Client: The target is a bacterial thioesterase domain-containing protein. The site mixes nonpolar side chains, exposed backbone and scattered charges across strands and loops. How does a helical minibinder cover the greasy parts while satisfying the polar ones?

Target sequence: MQTSENTNFQLPDLKNSMGENLGIEFQSIQSGLVEATMPVDHRTCQPFGILNGGASLALAEIMAGHGSVPLCGPDQMPCGIQVSASHVSMMPVGTFVKATARLIQRGATLHVWNVDITSPSGKLISTARVVNLIVKKRQ

Starting binder, 86 residues: MSKKDKKRKKKEKQFEKIFKELEKLLDRLSPADKETVEDSMEYIRLLLRKGRDLGFALPQIIEHLEKAAGDDPDVQEVIAKLKAYQ

Predicted complex (target, then binder):
């Protein structure tokens, strides 16, 4: 019998959000595993034509947030409380990055995600850590 | 198949033919330039599969090619084919 951890969850609609503005597209969301892409273009680049590390931080936080949602109970929601990254290679404008978020720790009150951002061929561009606090929804 | 799907697939085939020619030239580039051009090609492929406007992706790959090997006549032939879609 397949558990919810092996199920592909419905992908979020990013219309009217930062994710849409940055061109982020989810490829899959599974229990503890999220895959997405983000373009390297005028939306995400610095003026001098390379990927902005801040866009990479936004990508990581957005992926981890949406990854935590299906792991929460119906009265709970994730709240991002920390994101940090090391940006280890440059990506030139006119390309895109692939990203994989993997759940490192699923606690009762905290989810810890690692997000690796790579070139299309697999070269590491950034590695990030995201912490989500799991809180009760307000009425 | 819808009219939109037929147009998208025709454009994909047109670019894939151009990219097949470009792939034969990639080993003439420096390793860094080859990597950039390959990543740029993959971005255009992604946009084409999604039925998206190429936007600045097209002038950007052309710029990468000009910087990498602009005086190579075979590369210039590929650039000319790409410019036809601007």
């Amino acid at each position: 019998m397949q558990t919810s951890e092996n199920t592909n969850f419905q992908l979020p609609d990013l219309k009217n959000s930062m994710g849409e503005n940055l061109g982020i597209e989810f490829q899959s969301i599974q229990s503890g595993l999220v895959e997405a892409t983000m373009p390297v273009d005028h939306r995400t680049c610095q003026p001098f034509g390379i990927l902005n590390g801040g866009a990479s931080l936004a990508l990581a936080e957005i992926m981890a947030g949406h990854g935590s949602v299906p792991l929460c109970g119906p009265d709970q929601m994730p709240c991002g409380i920390q994101v940090s990254a090391s940006h280890v290679s440059m990506m030139p404008v006119g390309t895109f990055v692939k990203a994989t978020a993997r759940l490192i720790q699923r606690g009762a009150t905290l989810h810890v995600w690692n997000v690796d951002i790579t070139s299309p061929s697999g070269k590491l561009i950034s590695t990030a850590r995201v912490v989500n606090l799991i809180v009760k929804k307000r009425q | 198949m819808s009219k939109k799907d037929k147009k998208r697939k025709k454009k994909e085939k047109q670019f894939e033919k151009i990219f097949k020619e470009l792939e034969k030239l990639l080993d003439r580039l420096s390793p860094a330039d080859k990597e950039t051009v390959e990543d740029s090609m993959e971005y255009i492929r992604l946009l084409l599969r999604k039925g998206r406007d190429l936007g600045f992706a097209l002038p950007q790959i052309i710029e990468h090619l000009e910087k990498a090997a602009g005086d190579d006549p075979d590369v210039q032939e590929v650039i000319a084919k790409l410019k036809a879609y601007q």

Consultant: It starts with helix 2 across the site and helix 3 alongside. Every structure and change in binding here is computed, not measured. Each trial is compared with the reference, the best design so far.

Client: Does E35W+L46N+K50R impair binding?

Consultant: Yes, predicted binding falls sharply, and no reliable pose emerges. In helix 2, Glu35 and Lys50 form salt bridges with target Lys123 and Glu25, while Leu46 rests on target Phe96. Losing the acid or making position 46 polar could each be costly.

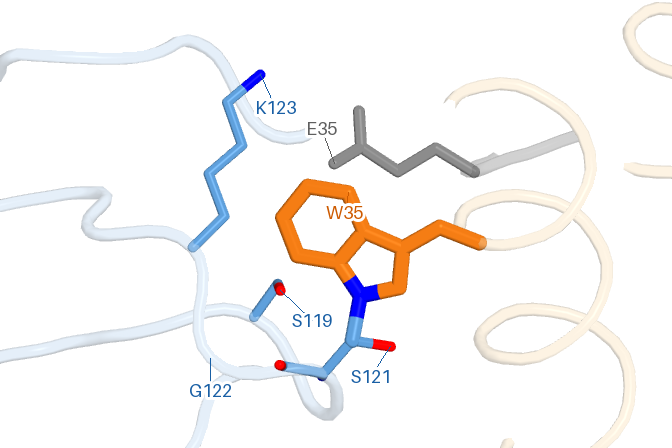
E35W near target Ser119, Ser121 and Lys123, with the old side chain gray, the new one orange and target residues blue. In every panel, a dashed line is a polar contact in that particular model; the text goes by what most predictions agree on, which may be fewer bonds.

Client: Should I prioritize E42K+L46A?

Consultant: No, modelled binding is far weaker, with no dependable pose. Binder Glu42 lies against target Pro120. Lysine reverses its charge, while alanine probably leaves target Phe96 poorly covered.

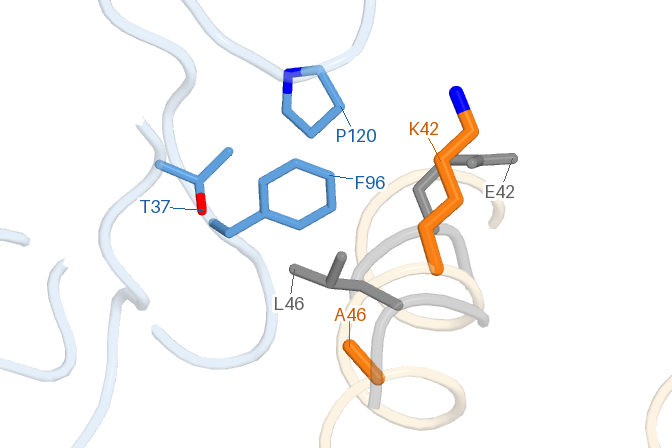
E42K+L46A near target Thr37, Phe96 and Pro120.

Client: Y43W would impair recognition. True?

Consultant: Not true; predicted recognition stays about steady. Like tyrosine, this larger helix 2 ring covers target Pro39, Gly94, Thr95 and Phe96. Binder Gln60 gains a hydrogen bond to the target's Gly94 backbone, without evident benefit.

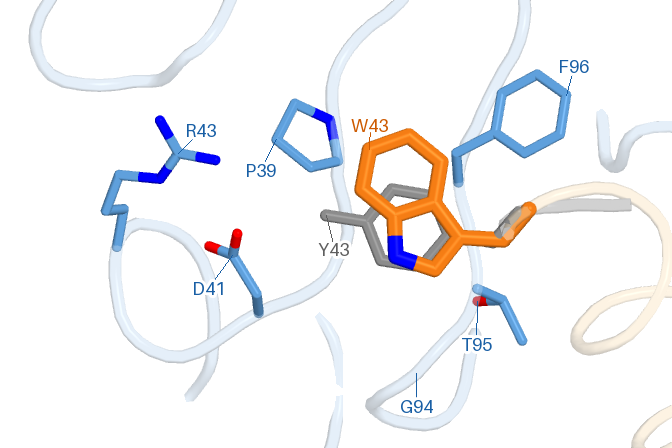
Y43W near target Pro39, Gly94, Thr95 and Phe96.

Client: Does E21D+S40A+F56Y impair binding?

Consultant: No, it improves predicted binding and becomes the reference. Binder Ser40 hydrogen-bonds to the target's Gly94 backbone; alanine merely grazes Gly94 and Thr95, and binder Gln60 now bonds to that backbone. Positions 21 in helix 1 and 56 in helix 3 make no lasting contact before or after. No single substitution can take the credit.

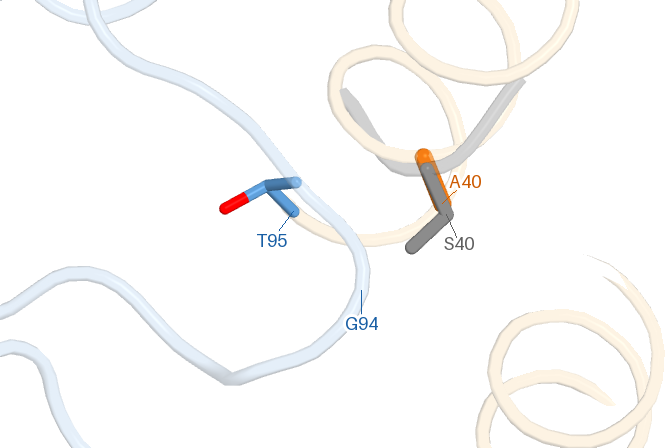
S40A near target Gly94 and Thr95.

Client: Is E35D+R52T+Q60I worth prioritizing?

Consultant: No, computed binding drops steeply, and the pose is uncertain. Aspartate shortens the reach toward target Lys123, threonine removes the charge that loop residue Arg52 offers target Glu25, and isoleucine cannot replace Gln60's hydrogen bond. Any could contribute.

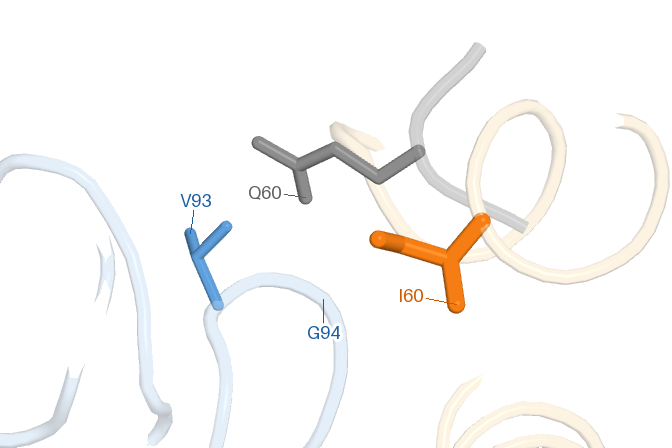
Q60I near target Val93 and Gly94.

Client: R52K would impair recognition. True?

Consultant: Not true; it is expected to hold about level. Lysine keeps the salt bridge with target Glu25, suggesting either positive side chain serves here.

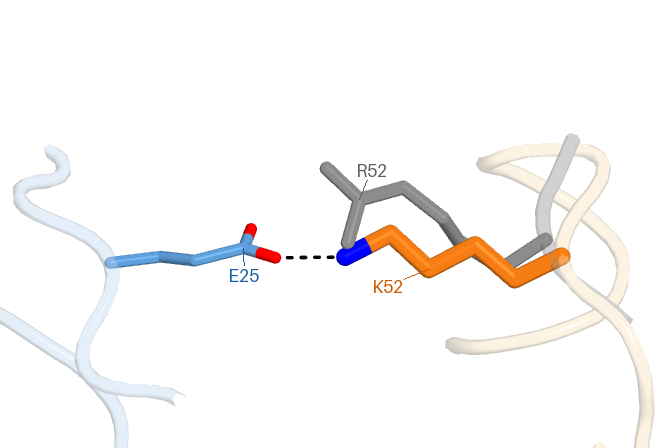
R52K near target Glu25.

Client: Does R52K+Q60V+E63K impair binding?

Consultant: Yes, predicted binding is weaker. Lys52 keeps its bridge, and position 63 in helix 3 has no steady contact either way. Val60 still touches target Val93 and Gly94 but cannot make glutamine's hydrogen bond, a plausible cause. Binder Lys50 also loses packing against target Glu25, while binder Asp39 gains a backbone hydrogen bond with target Thr95.

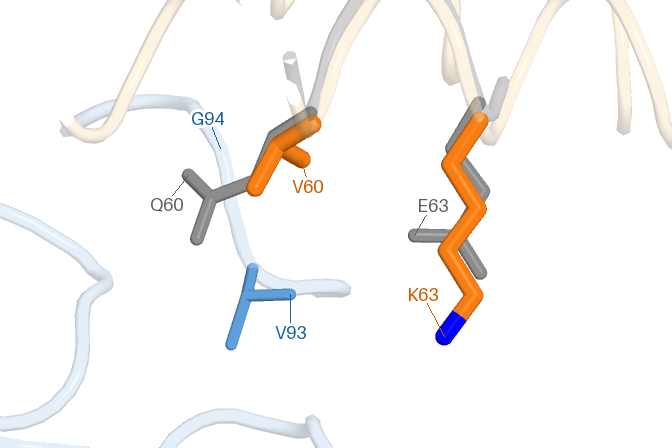
Q60V+E63K near target Val93 and Gly94.

Client: Should A40V+K50N+H64N be a priority?

Consultant: No, modelled binding falls heavily. Val40 loses alanine's light contact, and Asn50 trades the salt bridge to target Glu25 for a hydrogen bond. In helix 3, Asn64 keeps histidine's bond to the target's Val93 backbone and adds Gly94. Binder Asp39 gains bonds to target Ser121, but binder Thr36, Asp39 and Tyr43 lose packing on target Pro92, Thr95 and Pro39, respectively. Helix 2 seems to sit differently.

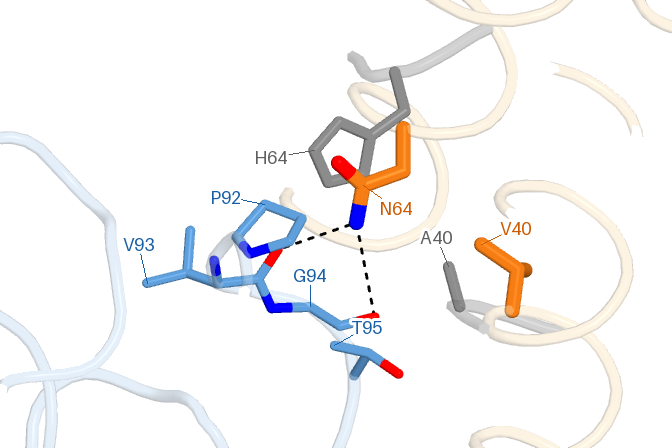
H64N+A40V near target Pro92, Val93, Gly94 and Thr95.

Client: K11L+Q14E+R52K would impair recognition. True?

Consultant: Not true; the prediction hardly moves. Helix 1 positions 11 and 14 stay clear of the target, and Lys52 again pairs with target Glu25.

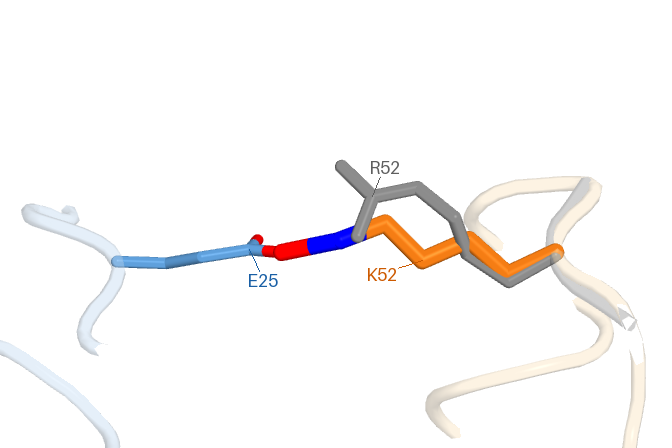
R52K near target Glu25.

Client: Does Y43W impair binding on the current reference?

Consultant: Yes, predicted binding is much weaker. Tryptophan covers the same residues as tyrosine, binder Tyr56 gains contact with target His42, and binder Lys50 loses packing against target Glu25. That hardly explains so large a fall. Tolerance of the bigger ring apparently depends on the surrounding sequence, which now carries E21D+S40A+F56Y.

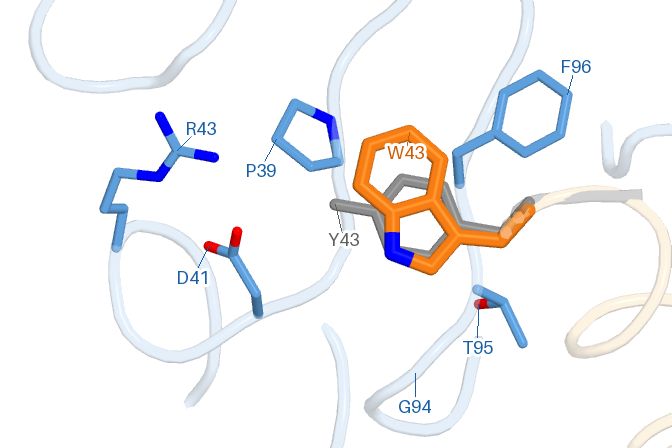
Y43W near target Pro39, Gly94, Thr95 and Phe96.

Client: Should I prioritize D39E+E42Q+L46R?

Consultant: No, expected binding drops greatly, with no trustworthy pose. Binder Asp39 fits against target Thr95 and Pro120, and Glu42 against Pro120. Lengthening one and neutralizing the other may disturb that fit, while arginine brings charge to the nonpolar contact with target Phe96.

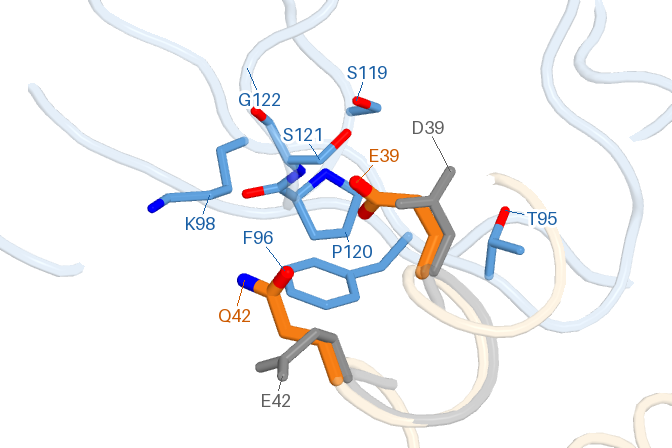
D39E+E42Q, laid onto the earlier design's pose, near target Thr95, Phe96 and Pro120.

Client: A40E+E42A+L46F would impair recognition. True?

Consultant: True, severely in the prediction, which finds no convincing pose. Glutamate may crowd target Gly94 and Thr95, alanine offers target Pro120 less surface, and phenylalanine may be too bulky beside target Phe96. Their effects cannot be separated.

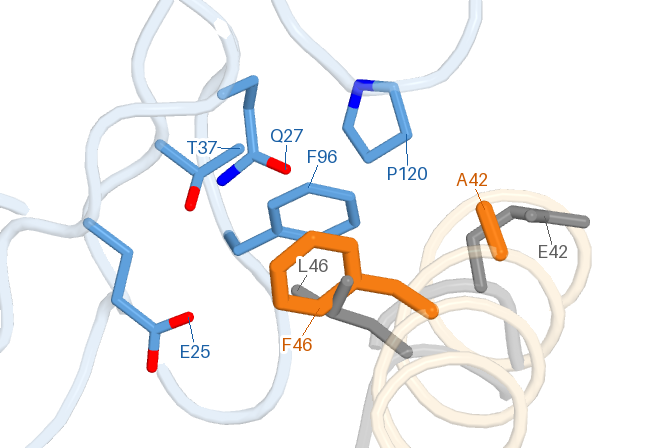
L46F+E42A near target Thr37, Phe96 and Pro120.

Client: Does K50R alone impair binding?

Consultant: No, predicted binding improves, and this becomes the reference. Arginine keeps lysine's packing and salt bridge with target Glu25, and adds packing and a hydrogen bond with target Thr37. Its broad guanidinium group can engage neighbouring strand residues together. The first trial's loss therefore probably came from the accompanying substitutions.

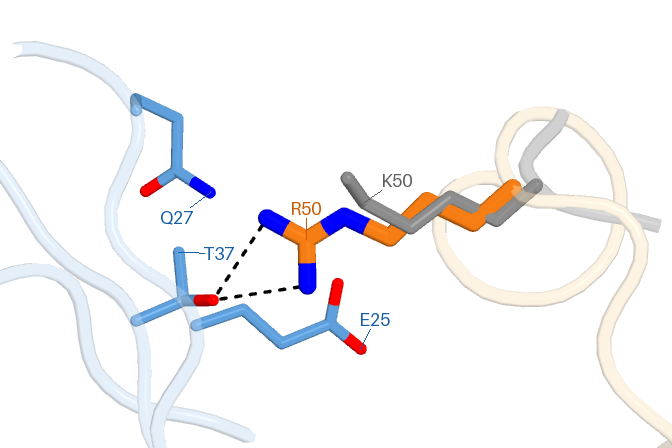
K50R near target Glu25, Gln27 and Thr37.

Client: Would you prioritize E42R+R50K?

Consultant: No, computed binding is far weaker. Lys50 retains the bridge to target Glu25 but gives up Thr37. Arg42 only skims target Phe96, Pro120 and Ser121, where glutamate sat against Pro120. A new backbone hydrogen bond between binder Asp39 and target Thr95 does not compensate.

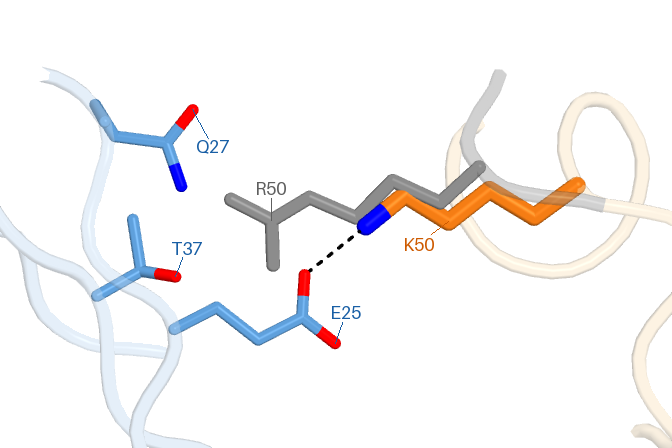
R50K near target Glu25, Gln27 and Thr37.

Client: R52K+G55D would impair recognition. True?

Consultant: Not true; predicted recognition improves, making this the reference. Lys52 keeps the bridge to target Glu25, and loop position 55 has no steady contact as glycine or aspartate. Binder Tyr56 now settles against target Asp41 and Val93, while binder Gln60 loses its hydrogen bond. Since R52K was neutral earlier, aspartate may help by shaping the loop, though it is not tested alone.

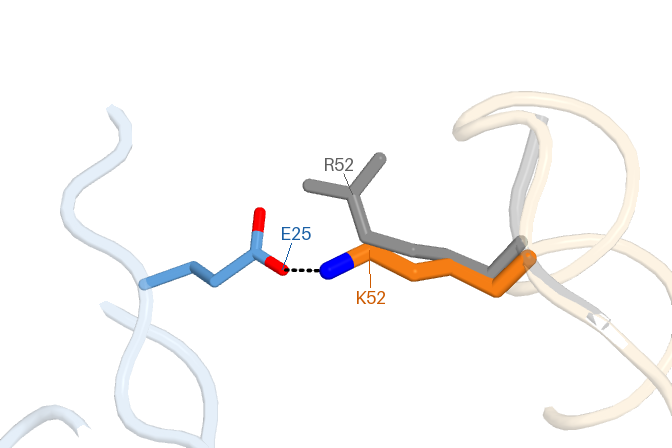
R52K near target Glu25.

Client: Does R50N impair binding?

Consultant: Yes, modelled binding declines. In this reference, arginine bridges to target Glu25 and hydrogen-bonds to Gln27 and Thr37. Short, neutral asparagine holds none of them, and binder Glu35 also loses packing against target Lys123.

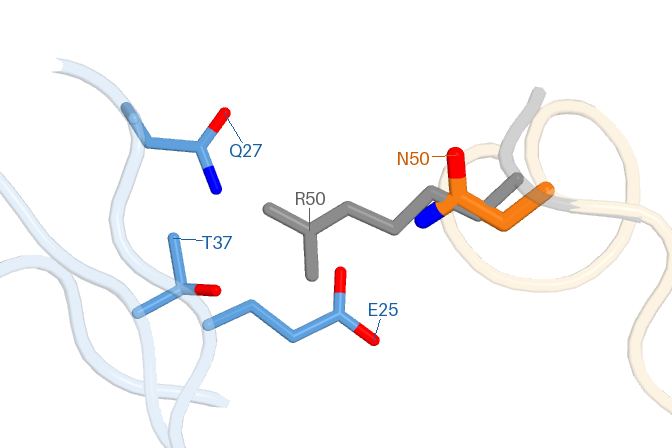
R50N near target Glu25, Gln27 and Thr37.

Client: Should I prioritize A40L+L46Q?

Consultant: No, predicted binding falls sharply, leaving no credible pose. Leucine may not fit where alanine grazes target Gly94 and Thr95, and glutamine makes a polar partner for target Phe96.

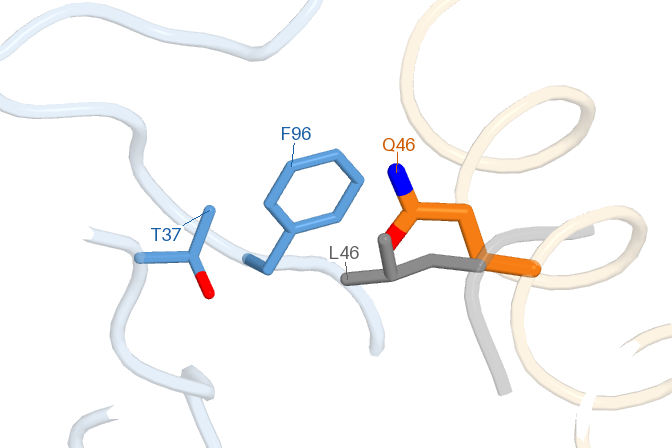
L46Q near target Thr37 and Phe96.

Client: L46I would impair recognition. True?

Consultant: True, it is predicted to weaken. Isoleucine still touches target Phe96, so the contacts do not explain the loss. Its branching nearer the backbone may suit the helix or the ring less well.

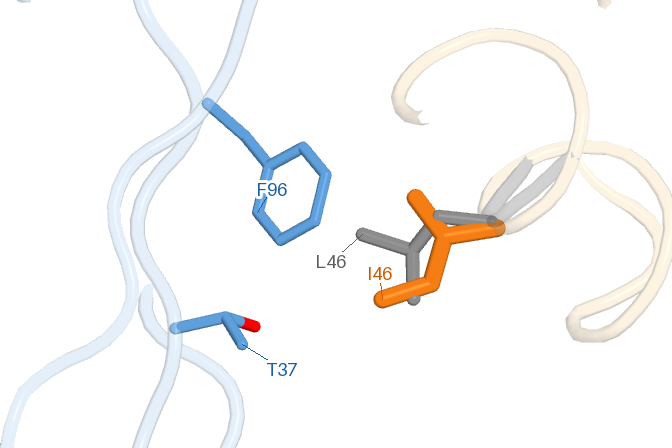
L46I near target Thr37 and Phe96.

Client: Which design is best overall?

Consultant: The one carrying E21D+S40A+K50R+R52K+G55D+F56Y. It is predicted to bind far better than the start, with a confidently modelled interface.

Final sequence: MSKKDKKRKKKEKQFEKIFKDLEKLLDRLSPADKETVEDAMEYIRLLLRRGKDLDYALPQIIEHLEKAAGDDPDVQEVIAKLKAYQ

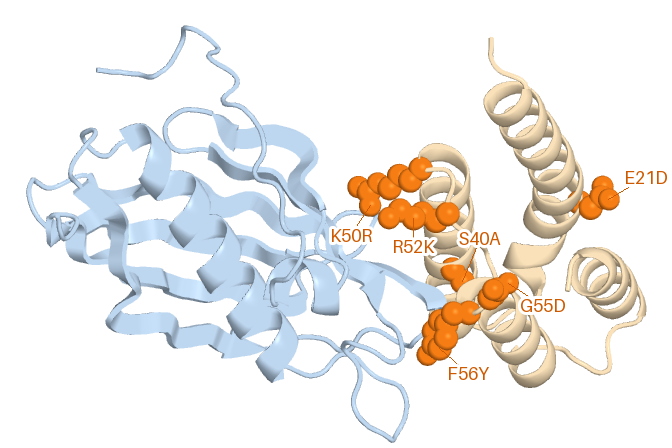
The final complex, with the target pale blue, the binder pale orange and side chains that differ from the start as orange spheres.

Client: What does this target want from a binder?

Consultant: The predictions favor a helix 2 core of Tyr43 over target Pro39 and Gly94 through Phe96, with Leu46 against Phe96. They favor arginine at binder position 50, spanning target Glu25, Gln27 and Thr37, and either lysine or arginine at 52.

The best design also keeps Glu35 paired with target Lys123, Thr36 on target Pro92, Asp39 and Glu42 against target Pro120, and a small residue at 40. In helix 3, Tyr56, Gln60 and His64 gather around target Val93, with histidine bonding to its backbone. Support for these choices is looser, since none is varied alone.

The predictions argue against tryptophan at 43 in the improved background, a short neutral residue at 50, and even isoleucine at 46. Other replacements at 46, bulk at 40, loss of the acid at 42 and nonpolar residues at 60 also look risky, though they appear only in combinations.